Editing a nanobody against an AraC-family regulator from Vibrio ishigakensis

A surface that mixes acidic, basic and oily side chains poses an awkward chemical problem. A binder has to cover the oily ones without stranding a charge, and every polar group that it strips of water needs a new partner. This was the problem at a largely helical site on an AraC-family transcriptional regulator from Vibrio ishigakensis, whose sequence here may represent just one domain. All structures and outcomes below came from computation, and no affinity was measured.

The target: MVSNLIKESLEIGFLDRVINFIESKLESEISLPMLSQYLGVSESTVKRKLASEKHTFSELVRDKRVSRGATLLRAGRTPITQIADACGYKTAAHFSAAFKSVYGCTPKTFRRERRQP

The starting binder, a 115-residue nanobody: QVQLQESGGGLVQPGGSLRLSCAASGSILLLNDMGWYRQPPGKQREWVATIASFGGIDYADSVKGRFAISRDNAKNTVYLQMNDLKPEDTAVYYCNAQRGRRSSWGQGTQVTVSS

The two are predicted to dock like this:
């Protein structure tokens, strides 16, 4: 709830808890019900609190997974298929589509250009 | 939109230390990859260090072991601790916030390493 009145760092604390959960599960299936259980609040509460800061759970998961992908791509050695698996994607195609939606270019292009965020 | 302000630059002798700060507007450190870049005189801007939104940290080879990036979410600030500074570290240092295609840059702070 936006109205957690105990701590004004709630947004940081709430997002921090969401991010920590996502990071602990990056290689696995992640679902909103799982996050809801972890946080001890309803799914609708999670959605509302995220939406108040213009986030969705699915976008946060995607962004975190492809951010890890970007880190692995900058290392310059791991095959795209292995990176996709390490980021929780079943296929390189799914990873590449998600990566492109976030970074505006394919993983192959990103690696070749060695752009840092 | 994210606004970034660097500080902490200055003149220092070789072997010295400086700590750069990057104050960010809003609560953005959890959602952005934060980084430091530098532009040496007459050269292109080059990457120095990144602290990813998921917490991973990476450094350019030229600064590894001498520089340390960190963040303080409560102060919404990213730091670059620079130790064992060398003349080749002389540059304007820029803070960057990156979330996908969205990129924000500070105005830069000058670091000069000279005897």
């Amino acid at each position: 709830m936006v109205s957690n009145l105990i701590k004004e760092s709630l947004e940081i604390g709430f997002l921090d808890r969401v991010i920590n959960f996502i990071e602990s599960k990056l290689e696995s299936e992640i679902s909103l019900p799982m996050l809801s259980q972890y946080l001890g609040v309803s799914e609708s509460t999670v959605k509302r609190k995220l939406a108040s800061e213009k986030h969705t759970f699915s976008e946060l998961v995607r962004d975190k997974r492809v951010s890890r992908g970007a880190t692995l791509l900058r290392a310059g050695r791991t095959p795209i298929t292995q990176i996709a698996d390490a980021c929780g994607y079943k296929t390189a195609a799914h990873f590449s589509a998600a990566f492109k939606s976030v970074y505006g270019c394919t993983p192959k292009t990103f690696r070749r250009e060695r752009r840092q965020p | 939109q994210v606004q970034l302000q660097e500080s902490g630059g200055g003149l220092v002798q070789p072997g010295g230390s400086l700590r750069l700060s990057c104050a960010a507007s809003g609560s953005i450190l959890l959602l952005n990859d934060m980084g430091w870049y530098r532009q040496p005189p007459g050269k292109q801007r080059e990457w120095v260090a990144t602290i990813a939104s998921f917490g991973g940290i990476d450094y350019a080879d030229s600064v590894k072991g001498r520089f340390a990036i960190s963040r303080d979410n409560a102060k919404n600030t990213v730091y670059l601790q620079m130790n064992d500074l060398k003349p080749e570290d002389t540059a304007v240092y820029y803070c960057n916030a990156q979330r996908g295609r969205r990129s924000s840059w500070g105005q830069g702070t000058q670091v000069t390493v000279s005897s």

Residues are numbered sequentially along each chain, not by an antibody scheme, and CDR1, CDR2 and CDR3 are the nanobody's variable loops. Each mutant was made from the best design so far, the current lead, and compared with it. The first lead was the starting nanobody, which the model could not place on the target with confidence.

1. Changing arginine 99 to threonine in CDR3 was predicted to be deleterious. The edit traded a long, positively charged side chain for a short, neutral one. Neither version had a reliable pose, so the loss could not be traced to a contact.

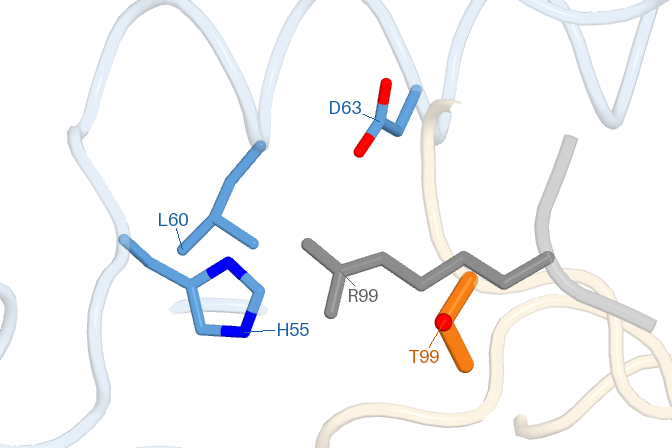
Arginine 99 to threonine near target His55, Leu60 and Asp63, with the old side chain in gray, the new one in orange and target residues in blue, as in all the close-ups. Here and below, any dashes link polar atoms that lie close in one sampled model; the discussion ignores those that don't recur across predictions.

2. In CDR1, leucine 31 to asparagine gave a mutant expected to be a weaker binder. A polar amide replaced a hydrocarbon of similar size. The position may prefer something hydrophobic, though the placement of both designs was too uncertain to show why.

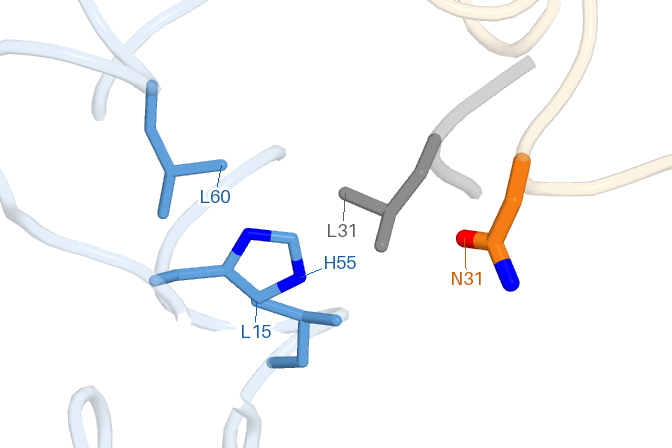
Leucine 31 to asparagine, with target Leu15, His55 and Leu60.

3. Arginine 99 to serine, in CDR3, underperformed in silico. Again there was no trustworthy pose to inspect. With serine and threonine both falling short, arginine's reach or charge seemed to matter more than a small hydroxyl group.

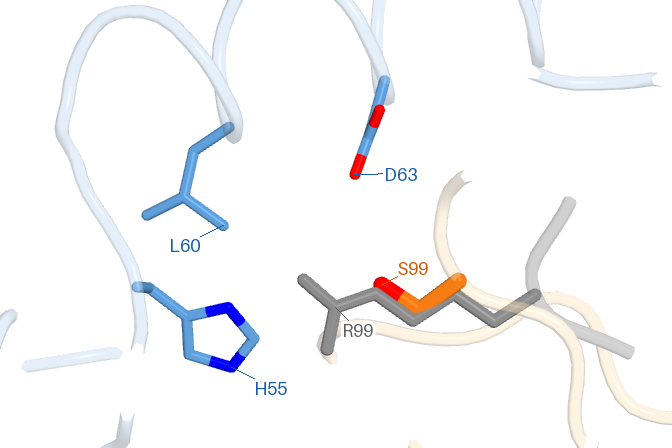
Arginine 99 to serine, with target His55, Leu60 and Asp63.

4. Next door in CDR3, glutamine 98 to tyrosine left the nanobody less likely to bind, by the model. A flexible amide became an aromatic ring tipped with a hydroxyl. The complex remained too uncertain for contacts to explain the result.

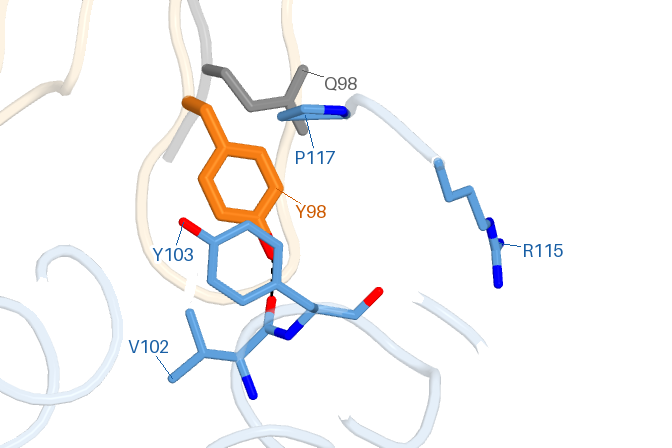
Glutamine 98 to tyrosine, with target Val102, Tyr103, Arg115 and Pro117.

5. Leucine 30 to glycine, in CDR1, was predicted to be roughly neutral, and the lead stayed as it was. Removing a whole side chain apparently cost little, but a tie between two designs without a settled pose said little about the position.

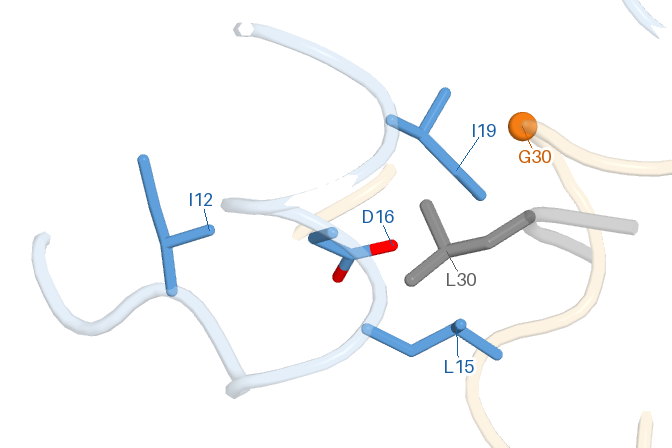
Leucine 30 to glycine, with target Ile12, Leu15, Asp16 and Ile19.

6. The CDR3 edit glycine 100 to lysine was expected to hurt. Glycine permits backbone turns that other residues resist, and lysine added another positive charge to an arginine-rich loop. Either might have mattered, but no dependable pose was available to decide.

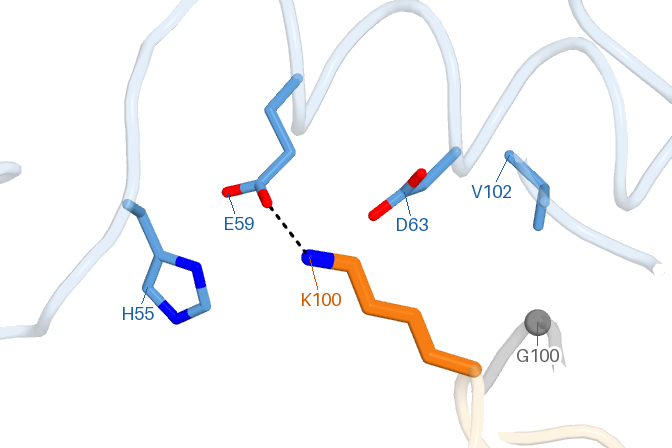
Glycine 100 to lysine, with target His55, Glu59, Asp63 and Val102.

7. With aspartate 33 changed to proline in CDR1, the mutant underperformed in silico. Proline removed a negative charge and a backbone hydrogen-bond donor while stiffening the chain. The model still could not dock the nanobody convincingly, so the cause remained open.

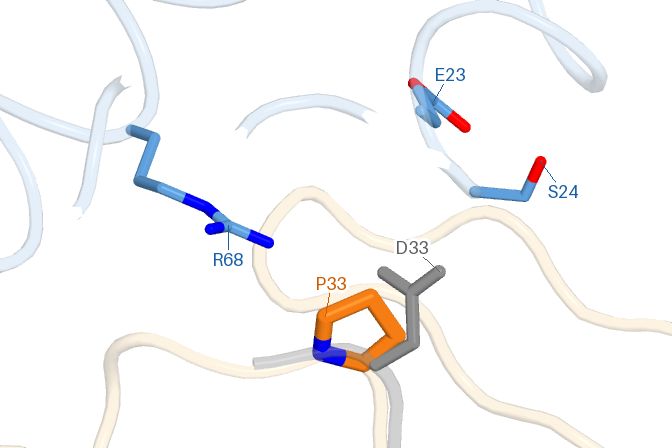
Aspartate 33 to proline, with the old binder laid onto the new pose near target Glu23, Ser24 and Arg68.

8. Leucine 31 to phenylalanine, in CDR1, produced a mutant expected to be a stronger binder, and it became the current lead. There was now a pose clear enough to read, yet binder Phe31 only grazed target Lys64, hardly enough to explain the gain. Taken with the asparagine result, this suggested that a large hydrophobic residue suited the position, perhaps by shaping the loop.

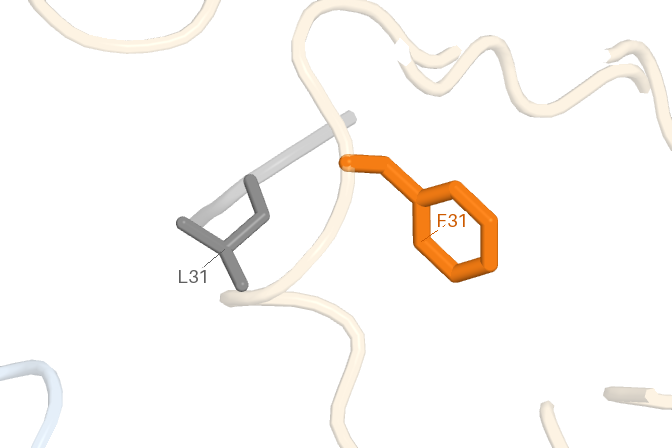
Leucine 31 to phenylalanine, with the old binder laid onto the new pose and no target residue close enough to be drawn.

9. Leucine 29 to isoleucine, also in CDR1, was predicted to be deleterious. In the lead, binder Leu29 rested against target Asp16 and Ile19, and its backbone hydrogen-bonded to target Lys64. The mutant had no reliable pose. Isoleucine has the same atoms as leucine but branches closer to the backbone, so shape probably counted here as well as hydrophobicity.

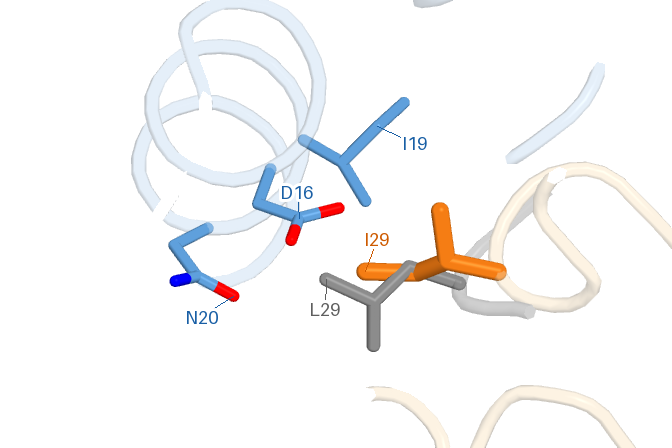
Leucine 29 to isoleucine, with target Asp16, Ile19 and Asn20.

10. In CDR3, glutamine 98 to phenylalanine outperformed the current lead in silico and replaced it. Binder Gln98 had leaned on target Pro117, whereas the ring lay against Val102 and Tyr103 as well, a patch well suited to a nonpolar aromatic. Elsewhere, binder Asp33 gained packing with target Tyr103, binder Thr50 a hydrogen bond to target Gln116, and binder Tyr59 a backbone hydrogen bond to target Arg114. Binder Asn32 stopped packing against target Ser67. Tyrosine's earlier setback at position 98 might have reflected its hydroxyl, but it was tested without Phe31, so the comparison was not clean.

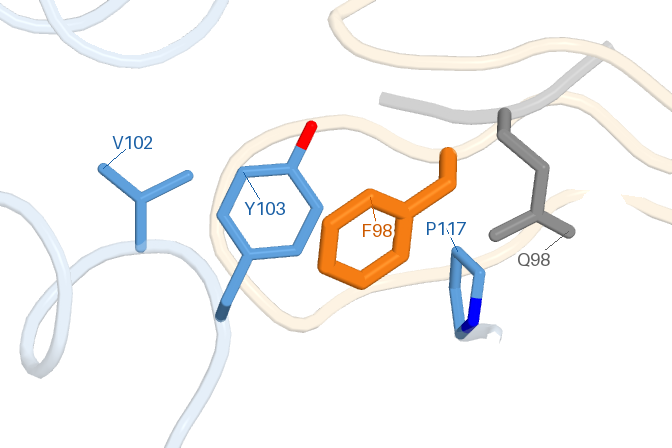
Glutamine 98 to phenylalanine, with target Val102, Tyr103 and Pro117.

11. Phenylalanine 54 to methionine, in CDR2, made the nanobody less likely to bind, by the model. The ring had lain against target Glu23, Leu26, Ser67, Arg68 and Thr71, and methionine kept all of these but Thr71. Also lost were binder Asn32's hydrogen bond to target Ser67, binder Asp33's packing with target Pro117, and binder Phe98's with target Val102. A flat, rigid ring may have braced the interface better than a flexible chain.

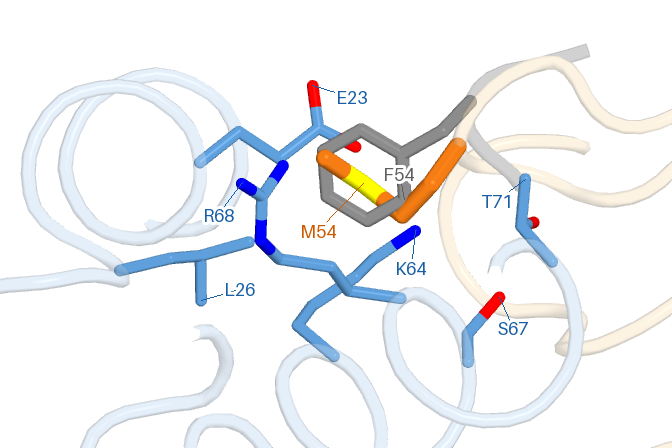
Phenylalanine 54 to methionine, with target Glu23, Leu26, Lys64, Ser67, Arg68 and Thr71.

12. Aspartate 58 to histidine, in CDR2, gave a mutant expected to be a much weaker binder. Binder Asp58 had formed a salt bridge with target Arg114 and a hydrogen bond to target Gln116. With histidine, the model could no longer place the nanobody confidently. A bulkier, mostly uncharged ring was probably a poor substitute for a carboxylate facing arginine.

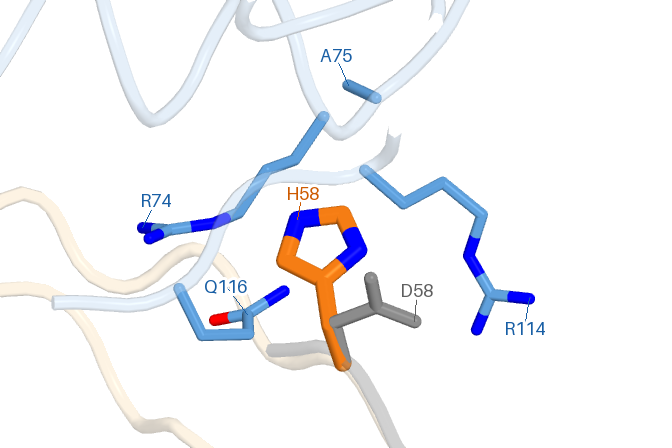
Aspartate 58 to histidine, laid onto the earlier design's pose, with target Arg74, Ala75, Arg114 and Gln116.

13. The CDR2 edit alanine 52 to tryptophan was expected to hurt badly. Binder Ala52 had only brushed target Thr71 and Arg74. Tryptophan pressed against target Tyr103, Phe110 and Gln116, and the nanobody shifted. Binder Phe31 gained packing with target His55 and Leu60, and binder Asp58 a salt bridge with target Arg74. However, binder Ser27 lost its hydrogen bond to target Asp16, and binder Leu29 left target Asp16 and Ile19. The large ring apparently found room only by displacing CDR1.

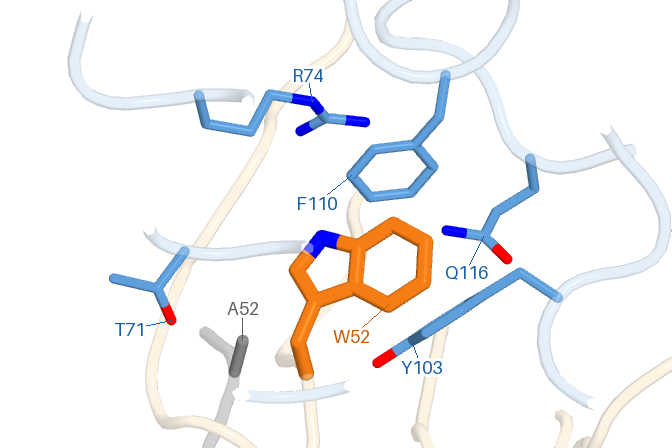
Alanine 52 to tryptophan, with target Thr71, Arg74, Tyr103, Phe110 and Gln116.

14. Serine 53 to arginine, in CDR2, was predicted to be strongly deleterious. Binder Ser53 had hydrogen-bonded to target Lys64, while the mutant had no dependable pose. A long, positively charged side chain beside that lysine plausibly brought both crowding and repulsion.

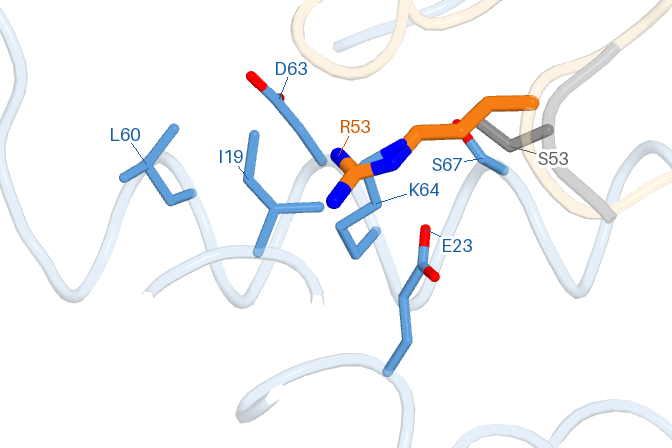
Serine 53 to arginine, laid onto the earlier design's pose, with target Ile19, Glu23, Leu60, Asp63, Lys64 and Ser67.

15. Back in CDR1, serine 27 to histidine underperformed by a wide margin in silico. Serine's hydrogen bond to target Asp16 gave way to packing against target Ile12 and Leu15, and the pose moved. Binder Phe31 now met target Leu15 and Ile19, and the backbone hydrogen bond to target Lys64 passed from binder Leu29 to Leu30. Leu29 also lost its hold on target Asp16 and Ile19. The small hydroxyl seemed to help keep the loop in register.

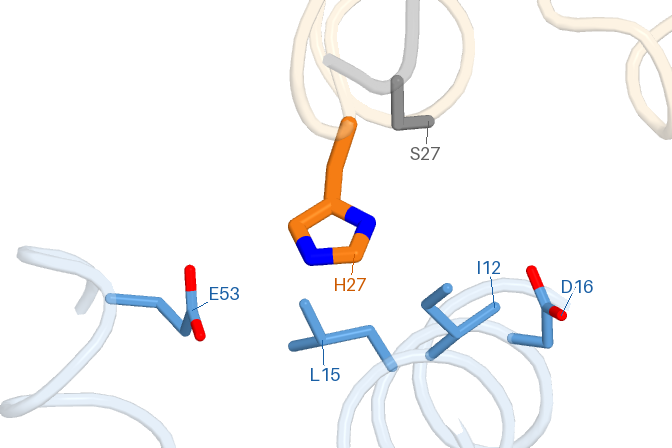
Serine 27 to histidine, with target Ile12, Leu15, Asp16 and Glu53.

16. Arginine 101 to glycine, in CDR3, made little predicted difference and was not carried forward. The arginine's packing against target Ser101 and Val102 disappeared, but the hydrogen bond between the backbones of binder residue 101 and target Val102 survived. Binder Asn32 exchanged its hydrogen bond to target Ser67 for a backbone one, plus packing. The useful part of position 101 appeared to be its main chain.

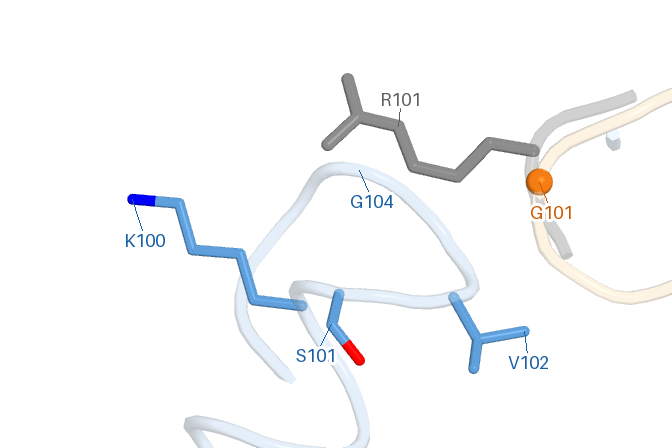
Arginine 101 to glycine, with target Lys100, Ser101, Val102 and Gly104.

17. With leucine 29 changed to tyrosine in CDR1, the nanobody was expected to be a weaker binder. Tyrosine preserved the packing against target Asp16 and Ile19 and the backbone hydrogen bond to target Lys64. Its binder neighbour Leu30, though, lost touch with target Ile19, and binder Asn32 rearranged against target Ser67 as in the previous mutant. The contacts explained the result only in part, but both isoleucine and tyrosine pointed to a preference for leucine's shape.

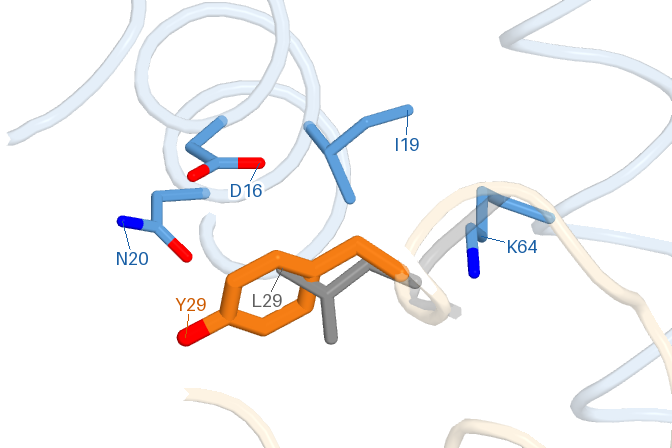
Leucine 29 to tyrosine, with target Asp16, Ile19, Asn20 and Lys64.

18. Leucine 30 to isoleucine, in CDR1, was predicted to be beneficial, and the mutant became the current lead. Binder Leu30 had touched target Leu15, Ile19 and His55, whereas isoleucine kept only Leu15, so the contacts did not explain the improvement. Branching near the backbone may have favored a useful loop conformation. Glycine's earlier neutral result also hinted that extensive packing was not this position's main role.

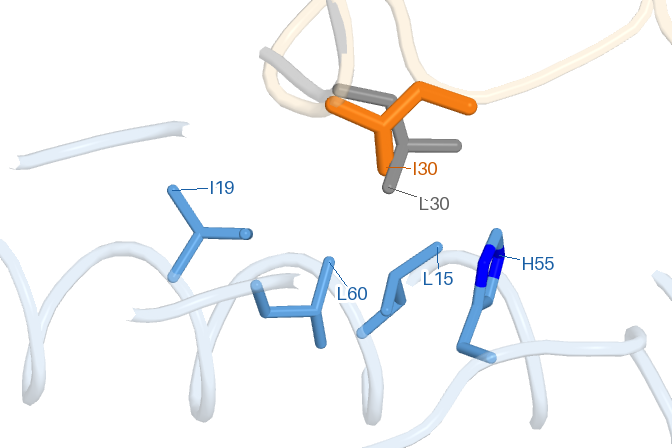
Leucine 30 to isoleucine, with target Leu15, Ile19, His55 and Leu60.

19. Phenylalanine 54 to methionine in CDR2, now made alongside Ile30, left the nanobody far less likely to bind, by the model. The ring had been seated against target Glu23, Leu26, Ser67 and Arg68, and without it no convincing pose emerged. The penalty exceeded that in mutant 11, suggesting that this lead relied more heavily on the ring.

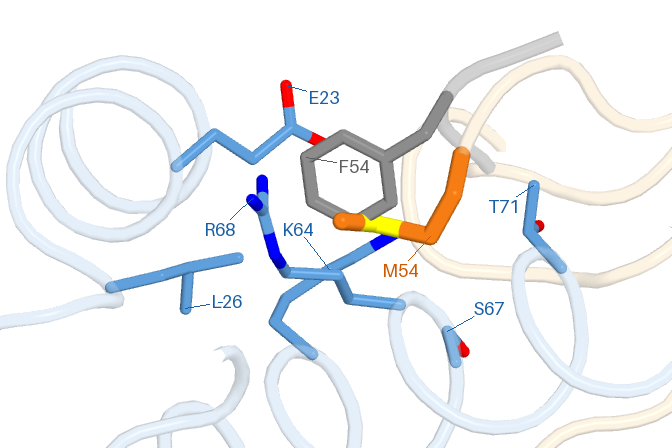
Phenylalanine 54 to methionine, laid onto the earlier design's pose, with target Glu23, Leu26, Lys64, Ser67, Arg68 and Thr71.

The best design overall was mutant 18, which carried leucine 31 to phenylalanine, glutamine 98 to phenylalanine and leucine 30 to isoleucine. It far outperformed the starting nanobody in silico, although its predicted interface was only moderately confident.

The final sequence: QVQLQESGGGLVQPGGSLRLSCAASGSILIFNDMGWYRQPPGKQREWVATIASFGGIDYADSVKGRFAISRDNAKNTVYLQMNDLKPEDTAVYYCNAFRGRRSSWGQGTQVTVSS

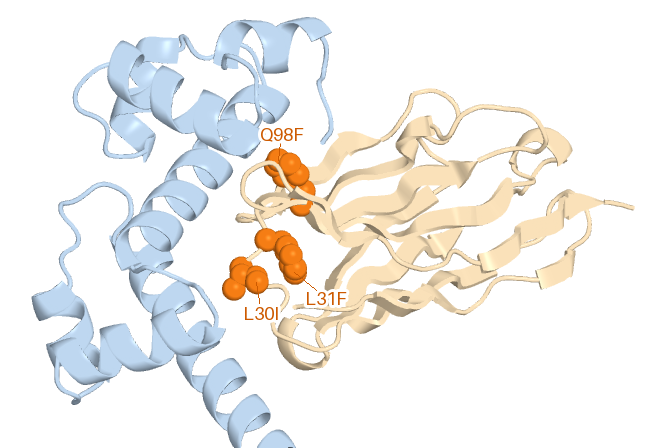
The whole final complex, with the target in pale blue, the binder in pale orange and the side chains that differ from the start as orange spheres.

What did this target want from a binder? The predictions favored aromatic rings at two places: binder Phe54 against target Glu23, Leu26, Ser67 and Arg68, and binder Phe98 against target Val102, Tyr103 and Pro117. In CDR1 they favored a small hydrogen-bond donor at 27 for target Asp16, leucine at 29 against target Asp16 and Ile19, and isoleucine at 30 against target Leu15. Phenylalanine was preferred at 31, possibly for indirect reasons.

Among the polar positions, the model favored a small hydroxyl at binder 53 for target Lys64 and an acid at binder 58 for target Arg114. In the final pose, binder Asp33 formed a salt bridge with target Arg74, and binder Arg99 paired with target Asp63 and hydrogen-bonded to His55, which may explain why early edits to these residues fared poorly. Binder position 101 seemed to need little beyond its backbone. Framework residues Tyr37, Trp47 and Asp61 met the target's C-terminal tail but were never varied.

The predictions argued against bulky replacements at binder positions 27, 52 and 53, lysine at 100, a flexible chain at 54, and giving up the charges at 33, 58 and 99. Above all, they disfavored new contacts that came at the price of moving the nanobody out of its pose.